The binder covers a surface built around an exposed β-strand of the target, together with an adjacent, partly hydrophobic patch and a group of charged residues extending toward the C-terminus. The target is a catechol 2,3-dioxygenase-like enzyme of the lactoylglutathione lyase family, from Bacillota.

Target sequence: MIEGLSHITFTVRNTDKTAELFKRMFNAKEVYYNGEKKHSLFEERFFIIGGQCMTIIQDRNTINRTYHHIAFKISNSDVESYLEKIEDLNLELKQYIERIVDKKHSIYFYDYDNNLFELHTETLEEKLASYRV

Starting minibinder, 68 residues: DDFHISDVDFFLYEALKDIAAYDGDQLVDIEASDEAPDILKLTLDTGKIVYVEATKKGNLVKLEVIKV

In silico complex, binder last:
Amino acid sequence: MIEGLSHITFTVRNTDKTAELFKRMFNAKEVYYNGEKKHSLFEERFFIIGGQCMTIIQDRNTINRTYHHIAFKISNSDVESYLEKIEDLNLELKQYIERIVDKKHSIYFYDYDNNLFELHTETLEEKLASYRV
Amino acid sequence: DDFHISDVDFFLYEALKDIAAYDGDQLVDIEASDEAPDILKLTLDTGKIVYVEATKKGNLVKLEVIKV
């Protein structure tokens, strides 16, 4: 039986820049960094974000941009703060969508390595209710 | 910034689908309305029509259901 999601891994060119992004944007807590031991061919760092393990491993190449992404749930009251952080961190805002009728927001942005993230204000329960599921 | 139907990609499609899914109806078509290029005509699987105004400023898009 699958007991849950263990982690999600991203490739990044500069783990120091991504660590700053994760800490400032996602309030990430760094829990592992192999660079202190100097045993690995690739720099690797582990973070906890909203109770979920997110890992980064160094790669000199970026991925191609696709719709593949992960989404974090945020509060409506935080939307402006996240838009400011995206600008302050020089991230690429892909799309900000504001749904006026139900006051929902979706923020899509790329990290420095073309990994796509979404911040949204709709709960899964709300989304499934609109689909009658 | 001027919104055009060609701006509807996966990101906007998902948002429009969520707006149109009220009462479980399913979005089956998206067109530019006859009135304006920034008003989208959404056709639901029940035959209902929903009009959505899309206001674009760069990468910011506001979607508002308008009364018809």
């Amino acid at each position: 039986m699958i007991e849950g999601l263990s982690h999600i891994t991203f490739t990044v060119r500069n783990t120091d820049k991504t660590a700053e992004l994760f800490k400032r944007m996602f309030n990430a807590k760094e829990v592992y960094y192999n660079g202190e031991k100097k045993h690995s061919l690739f720099e690797e760092r582990f973070f906890i974000i909203g109770g979920q393990c997110m890992t980064i491993i160094q790669d000199r190449n970026t991925i191609n941009r696709t719709y593949h992404h992960i989404a974090f749930k945020i509060s409506n009251s935080d939307v402006e703060s996240y838009l400011e952080k995206i600008e302050d961190l020089n991230l690429e805002l892909k799309q900000y969508i504001e749904r006026i009728v139900d006051k929902k927001h979706s923020i899509y942005f790329y990290d420095y390595d073309n990994n796509l993230f979404e911040l949204h204000t709709e709960t899964l329960e709300e989304k499934l209710a609109s689909y009658r599921v | 910034d001027d919104f055009h139907i060609s701006d509807v990609d996966f990101f906007l499609y998902e948002a429009l689908k969520d707006i149109a899914a009220y009462d479980g109806d399913q979005l089956v078509d998206i067109e530019a309305s006859d009135e304006a290029p920034d008003i989208l005509k959404l056709t639901l699987d029940t035959g209902k029509i929903v009009y959505v105004e899309a206001t674009k400023k760069g990468n910011l898009v506001k979607l508002e259901v308008i009364k018809v």

The binder's fourth strand pairs with the target strand, with binder N59, V61 and L63 forming backbone hydrogen bonds along target Y96, E98 and I100. Alongside it, the binder's first helix places F11 in the hydrophobic patch and D18 among the charges. All mutations are in the binder. The structures and binding outcomes are computational predictions, and none is measured.

## Mutant 1

With L12I in the first helix and L60R in the fourth strand, the binder is predicted to bind better than the starting design. I12 keeps the leucine's contact with target I97 and also reaches Q95. R60 still lies against target Y96 and adds a salt bridge to E80. Either gain could account for the result, and this mutant becomes the running best.

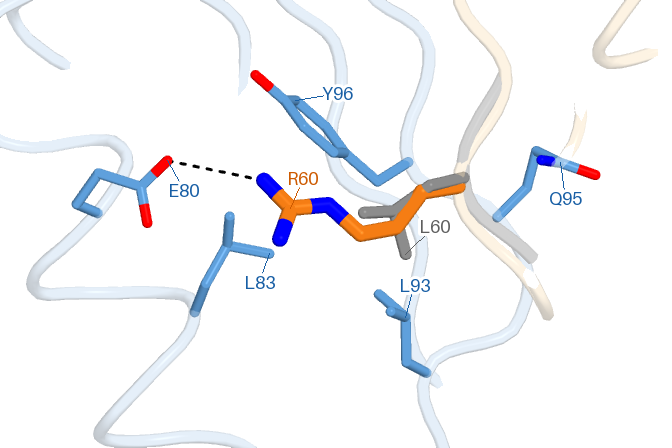
L60R is shown with target E80, L83, L93, Q95 and Y96, with the old side chain in gray, the new one in orange and target residues in blue. Dashes in these pictures mark polar contacts in a single prediction; the discussion ignores those that don't recur across predictions.

## Mutant 2

Predicted affinity rises when D9N and D23Y are added, and both are carried forward. In the loop before the helix, D9 only grazes target K94, whereas the neutral N9 hydrogen-bonds to target Q95. At the helix's far end, Y23 brushes target V101, where the aspartate of the running best has no stable partner. Binder A21 gains a backbone hydrogen bond to target S130, while binder I19 loses contact with target R99. The new hydrogen bonds may explain the gain.

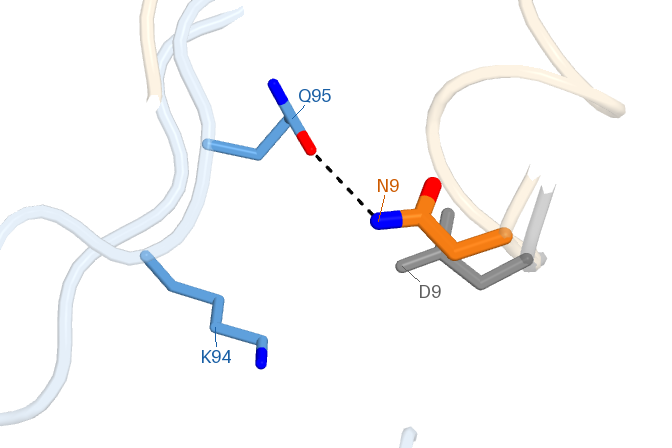
D9N is shown with target K94 and Q95.

## Mutant 3

Y23H and D25G together are predicted to be advantageous and enter the running best. H23 meets target V101 as lightly as the tyrosine does, and binder loop position 25 has no lasting contact before or after. Binder I19 returns to target R99, and the hydrogen bond from binder A21 to target S130 disappears. These contacts offer no clear explanation.

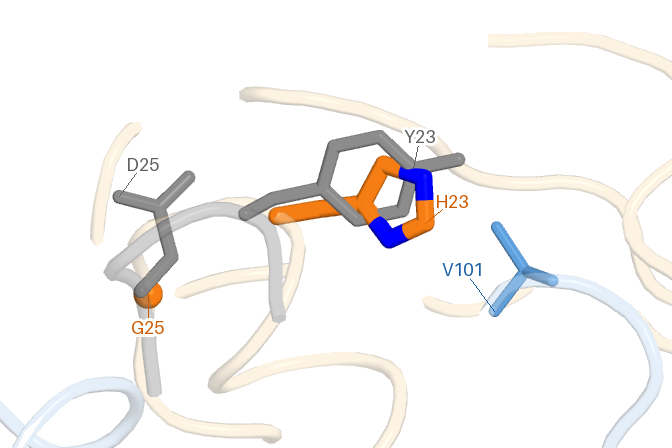
Y23H and D25G are shown with target V101.

## Mutant 4

The helix mutations F11Y and A21H are predicted to be highly damaging as a pair, so the running best stands. Y11 sits among the same target residues as F11: Y67, K94, Q95, Y108 and L116. H21, like the alanine, rests against target S130 and Y131. The unchanged partners leave the loss unexplained, although burying a hydroxyl or fitting a ring in place of a methyl group could be costly.

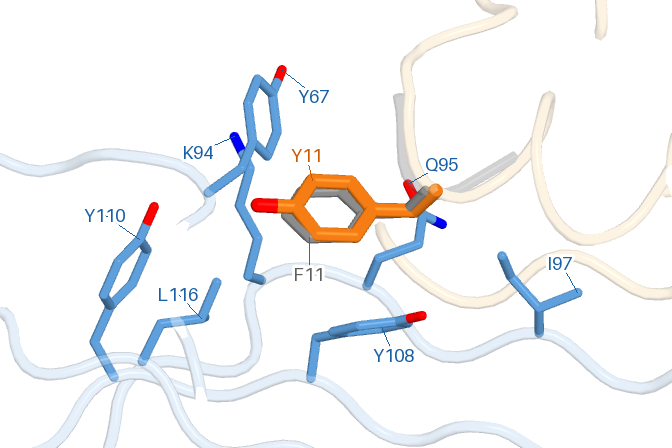
F11Y is shown with target Y67, K94, Q95, I97, Y108, Y110 and L116.

## Mutant 5

F11M alone is predicted to bind worse and is not retained. Methionine reaches the same target residues, but its flexible chain probably fills the patch less well than a flat, rigid ring. Elsewhere, binder Y22 gains a backbone hydrogen bond to target S130, while binder N59, K62 and V65 lose packing against target L93, E98 and V101, respectively.

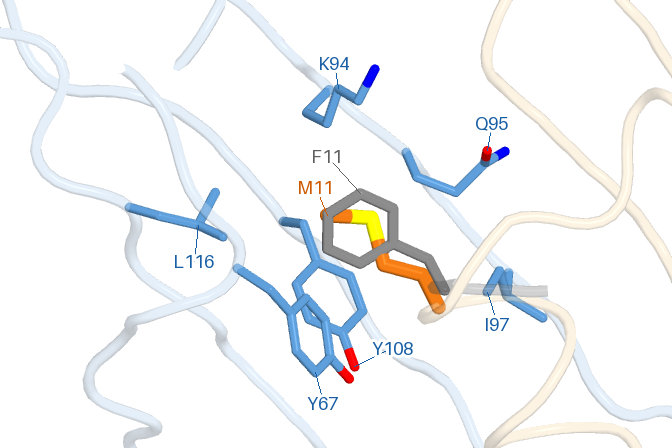
F11M is shown with target Y67, K94, Q95, I97, Y108 and L116.

## Mutant 6

With A15L in the helix and K62R in the strand, predicted affinity falls sharply, and both are discarded. In the running best, A15 lies against target I97 and R99, and K62 against target E98 and I100. The mutant cannot be placed reliably on the target, so its contacts are unknown. Crowding by the larger leucine is plausible, but an effect of the more conservative K62R cannot be excluded.

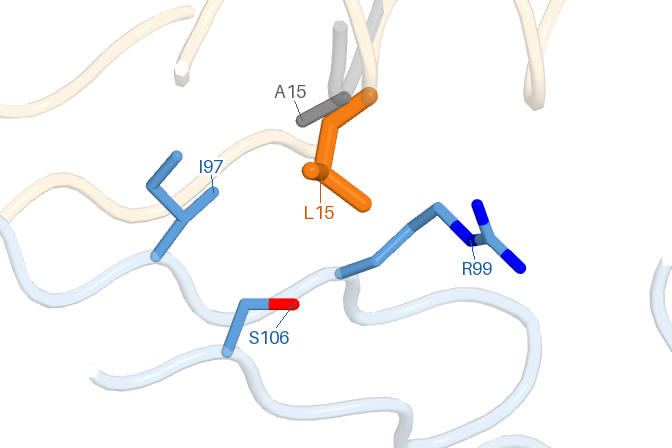
A15L is shown with target I97, R99 and S106.

## Mutant 7

The combination of D18F and R60D is predicted to be very harmful and is set aside. Binder D18 forms salt bridges with target R99 and K127 and a hydrogen bond with Y131. Phenylalanine touches target R99, E122 and K127 and removes a negative charge near E122, but it gives up all of those polar bonds. D60 stays against target Y96 while bringing a carboxylate toward target E80 and E98. Both mutations may therefore worsen the charge match.

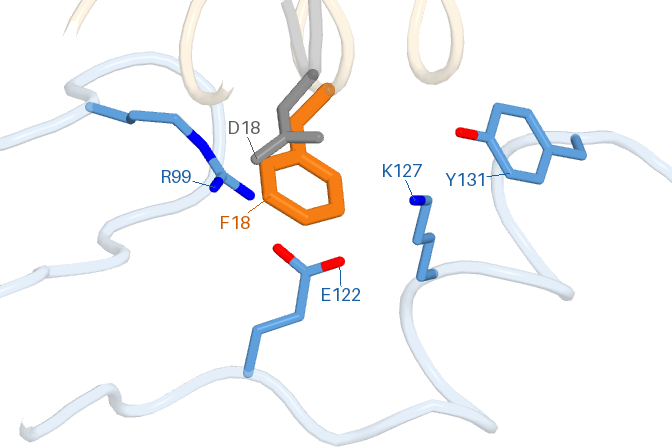
D18F is shown with target R99, E122, K127 and Y131.

## Mutant 8

F10P and D38N are predicted to be tolerated, with no clear gain, and the running best is unchanged. P10 retains the phenylalanine's contact with target Y67, and binder loop position 38 has no persistent target partner in either form. Binder N59 and K62 lose packing against target L93 and E98 without evident cost. Proline is probably accepted because it sits at the start of the helix, where its missing amide hydrogen matters little.

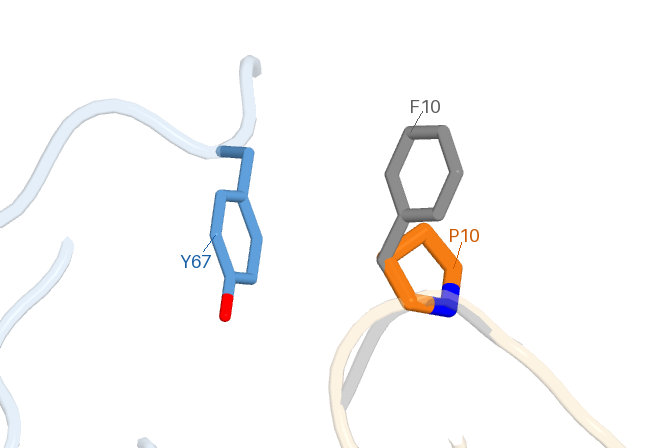
F10P is shown with target Y67.

## Mutant 9

Predicted affinity is much lower with F10W and L63S, and neither is kept. W10 contacts target Y67 as F10 does. S63 preserves the strand pairing and adds a hydrogen bond to the backbone of target E98, but it loses the leucine's packing against target I97. Binder A15 also parts from I97. Uncovering this hydrophobic side chain is a likely cause, although the tryptophan may contribute.

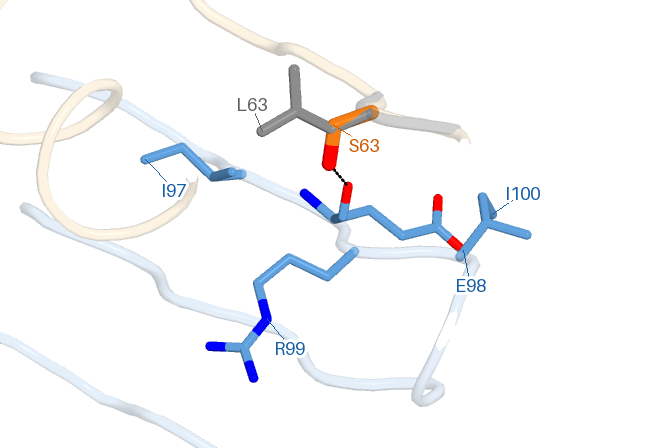
L63S is shown with target I97, E98, R99 and I100.

## Mutant 10

The mutant carrying N59D and L63S is predicted to bind far worse and is dropped. In the loop before the strand, D59 keeps the asparagine's packing and main-chain bonds but loses its hydrogen bond to the backbone of target L93, consistent with a carboxylate's lack of a donor. S63 again exchanges contact with target I97 for a hydrogen bond to the E98 backbone. The repeated loss casts suspicion on L63S without isolating it.

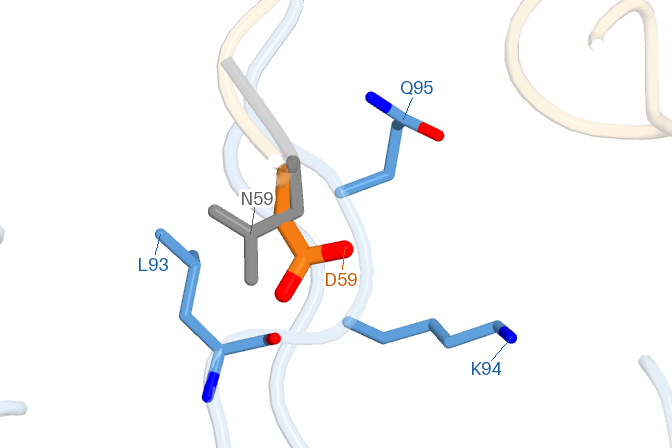
N59D is shown with target L93, K94 and Q95.

## Mutant 11

The single mutation R60Y is predicted to be helpful and joins the running best. By this stage, R60 rests on target Y96 without its earlier salt bridge. Y60 lies against both Y96 and E98 of the target and hydrogen-bonds to E98, which loses its contact with binder K62. Tyrosine appears to suit this site by offering a broad ring to the aromatic neighbor and a hydroxyl to the acidic one.

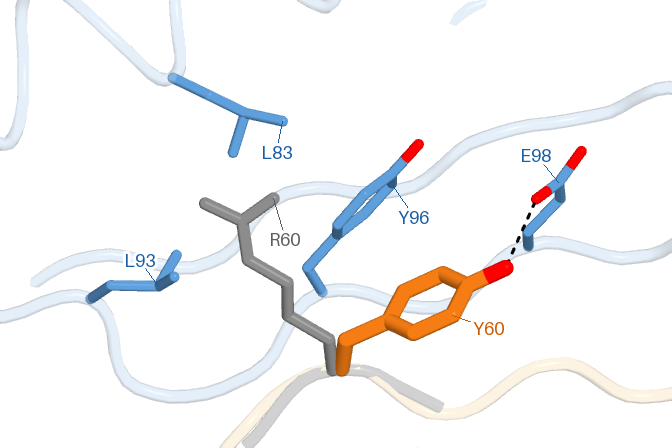
R60Y is shown with target L83, L93, Y96 and E98.

## Mutant 12

With L63R alone, predicted affinity falls steeply, so the leucine stays. L63 contacts target I97 and pairs with the backbone of E98 and I100, whereas R63 holds no stable contact. The binder shifts, bringing its Y60 against target I100 and drawing its N59 away from target L93 and K94. A long, charged side chain seems incompatible with this hydrophobic site.

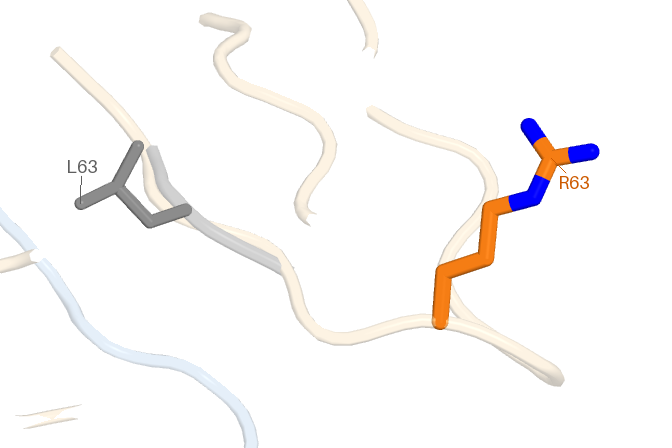
L63R is shown with the old binder laid onto the new pose, and no target residue is near enough to be drawn.

## Mutant 13

E64V and V65M, neighbors in the fourth strand, are together predicted to be harmful and are not adopted. V64 keeps the glutamate's contact with target I100, but M65 loses the valine's contact with target V101. That loss may be responsible, perhaps along with the removal of a strand-favoring, β-branched residue from position 65.

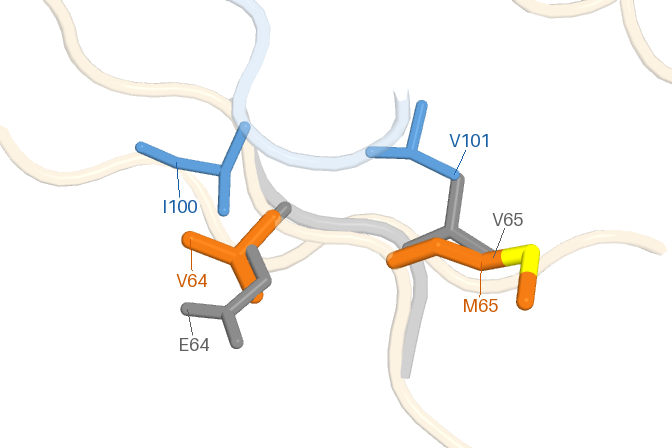
E64V and V65M are shown with target I100 and V101.

## Mutant 14

Combining F11Y with L63F is predicted to be severely damaging, and neither is carried forward. Y11 keeps its partners in the hydrophobic patch, F63 maintains the strand pairing and the contact with target I97, and binder Y22 gains a backbone hydrogen bond to target S130. Nothing in these contacts accounts for the decline. F11Y is shared with mutant 4, which suggests a poorly accommodated hydroxyl, but the bulk of F63 could also matter.

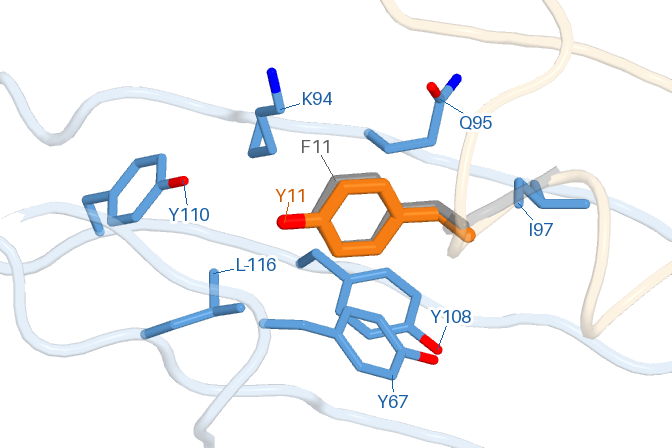
F11Y is shown among target Y67, K94, Q95, I97, Y108, Y110 and L116.

## Mutant 15

With E14P and A15E in the helix, predicted affinity is far lower, and the running best remains. P14 retains little of the glutamate's contact with target Y67, although binder F10 gains a backbone hydrogen bond to that residue. E15 stays against target I97 and R99, adding a salt bridge to R99 and a hydrogen bond to S106. Strain from a proline within the helix, or the cost of burying a carboxylate, may outweigh these new bonds.

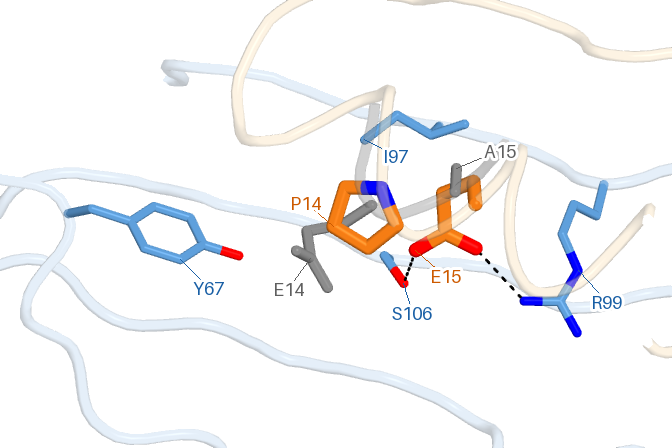
A15E and E14P are shown with target Y67, I97, R99 and S106.

## Mutant 16

The mutant with I12Q and A15L is predicted to bind much worse and is rejected. In the running best, I12 touches target Q95 and I97, and A15 touches target I97 and R99. No dependable bound arrangement emerges for the mutant. The same is true of mutant 6, which also carries A15L, suggesting limited room at position 15. A polar glutamine beside target I97 may add to the penalty.

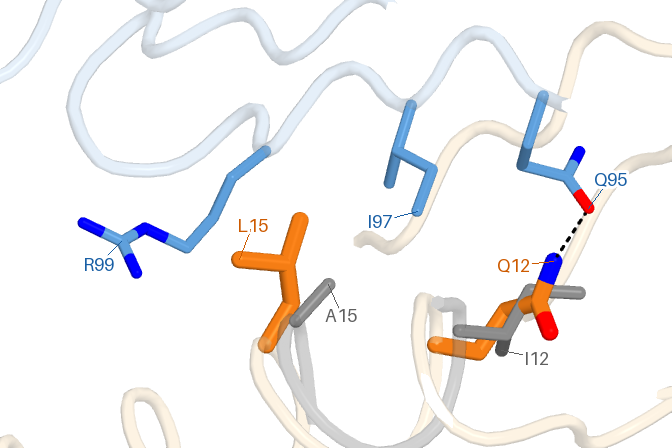
A15L and I12Q are shown with target Q95, I97 and R99.

## Mutant 17

When I19F and E64P are introduced, predicted affinity falls greatly, and neither is retained. Beforehand, binder I19 contacts target R99 and binder E64 contacts target I100. Afterward, the binder's placement is too uncertain to assign contacts. Proline may distort the strand next to the backbone bonds of binder L63, and phenylalanine may crowd the helix face.

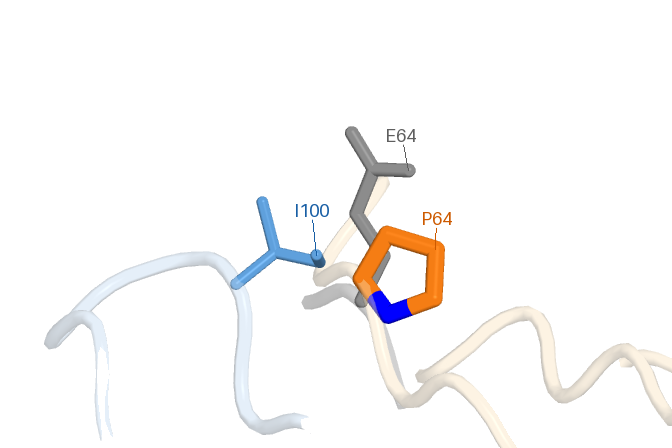
E64P is shown with target I100.

## Final design and target preferences

Mutant 11 is the best design overall. It differs from the start by D9N, L12I, D23H, D25G and L60Y, and it is predicted to bind far better, with a confidently modelled interface.

Final sequence: DDFHISDVNFFIYEALKDIAAYHGGQLVDIEASDEAPDILKLTLDTGKIVYVEATKKGNYVKLEVIKV

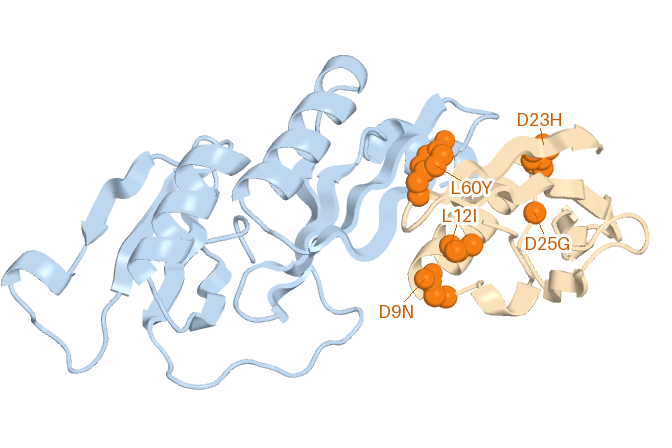
The final complex is shown with the target in pale blue, the binder in pale orange and the side chains that differ from the start as orange spheres.

The predictions favor a binder that pairs a strand with target Y96 to I100 and covers target I97 with well-fitted nonpolar side chains, here I12, a small A15 and L63. Single mutations give the clearest preferences: phenylalanine over methionine at binder position 11, tyrosine over arginine at 60, and leucine over arginine at 63. Paired mutations lend more tentative support to hydrogen-bonding asparagines at binder positions 9 and 59, a valine at 65, and an aspartate at 18 facing target R99 and K127. Binder position 10 appears more permissive.

The predictions disfavor charge at binder position 63. With less certainty about individual causes, they also disfavor serine or phenylalanine at 63, a hydroxyl on the ring at 11, large or charged side chains at 15, an acid at 60, and proline within the helix or the pairing strand. Extra polar bonds appear worthwhile only when the hydrophobic fit and backbone geometry are preserved.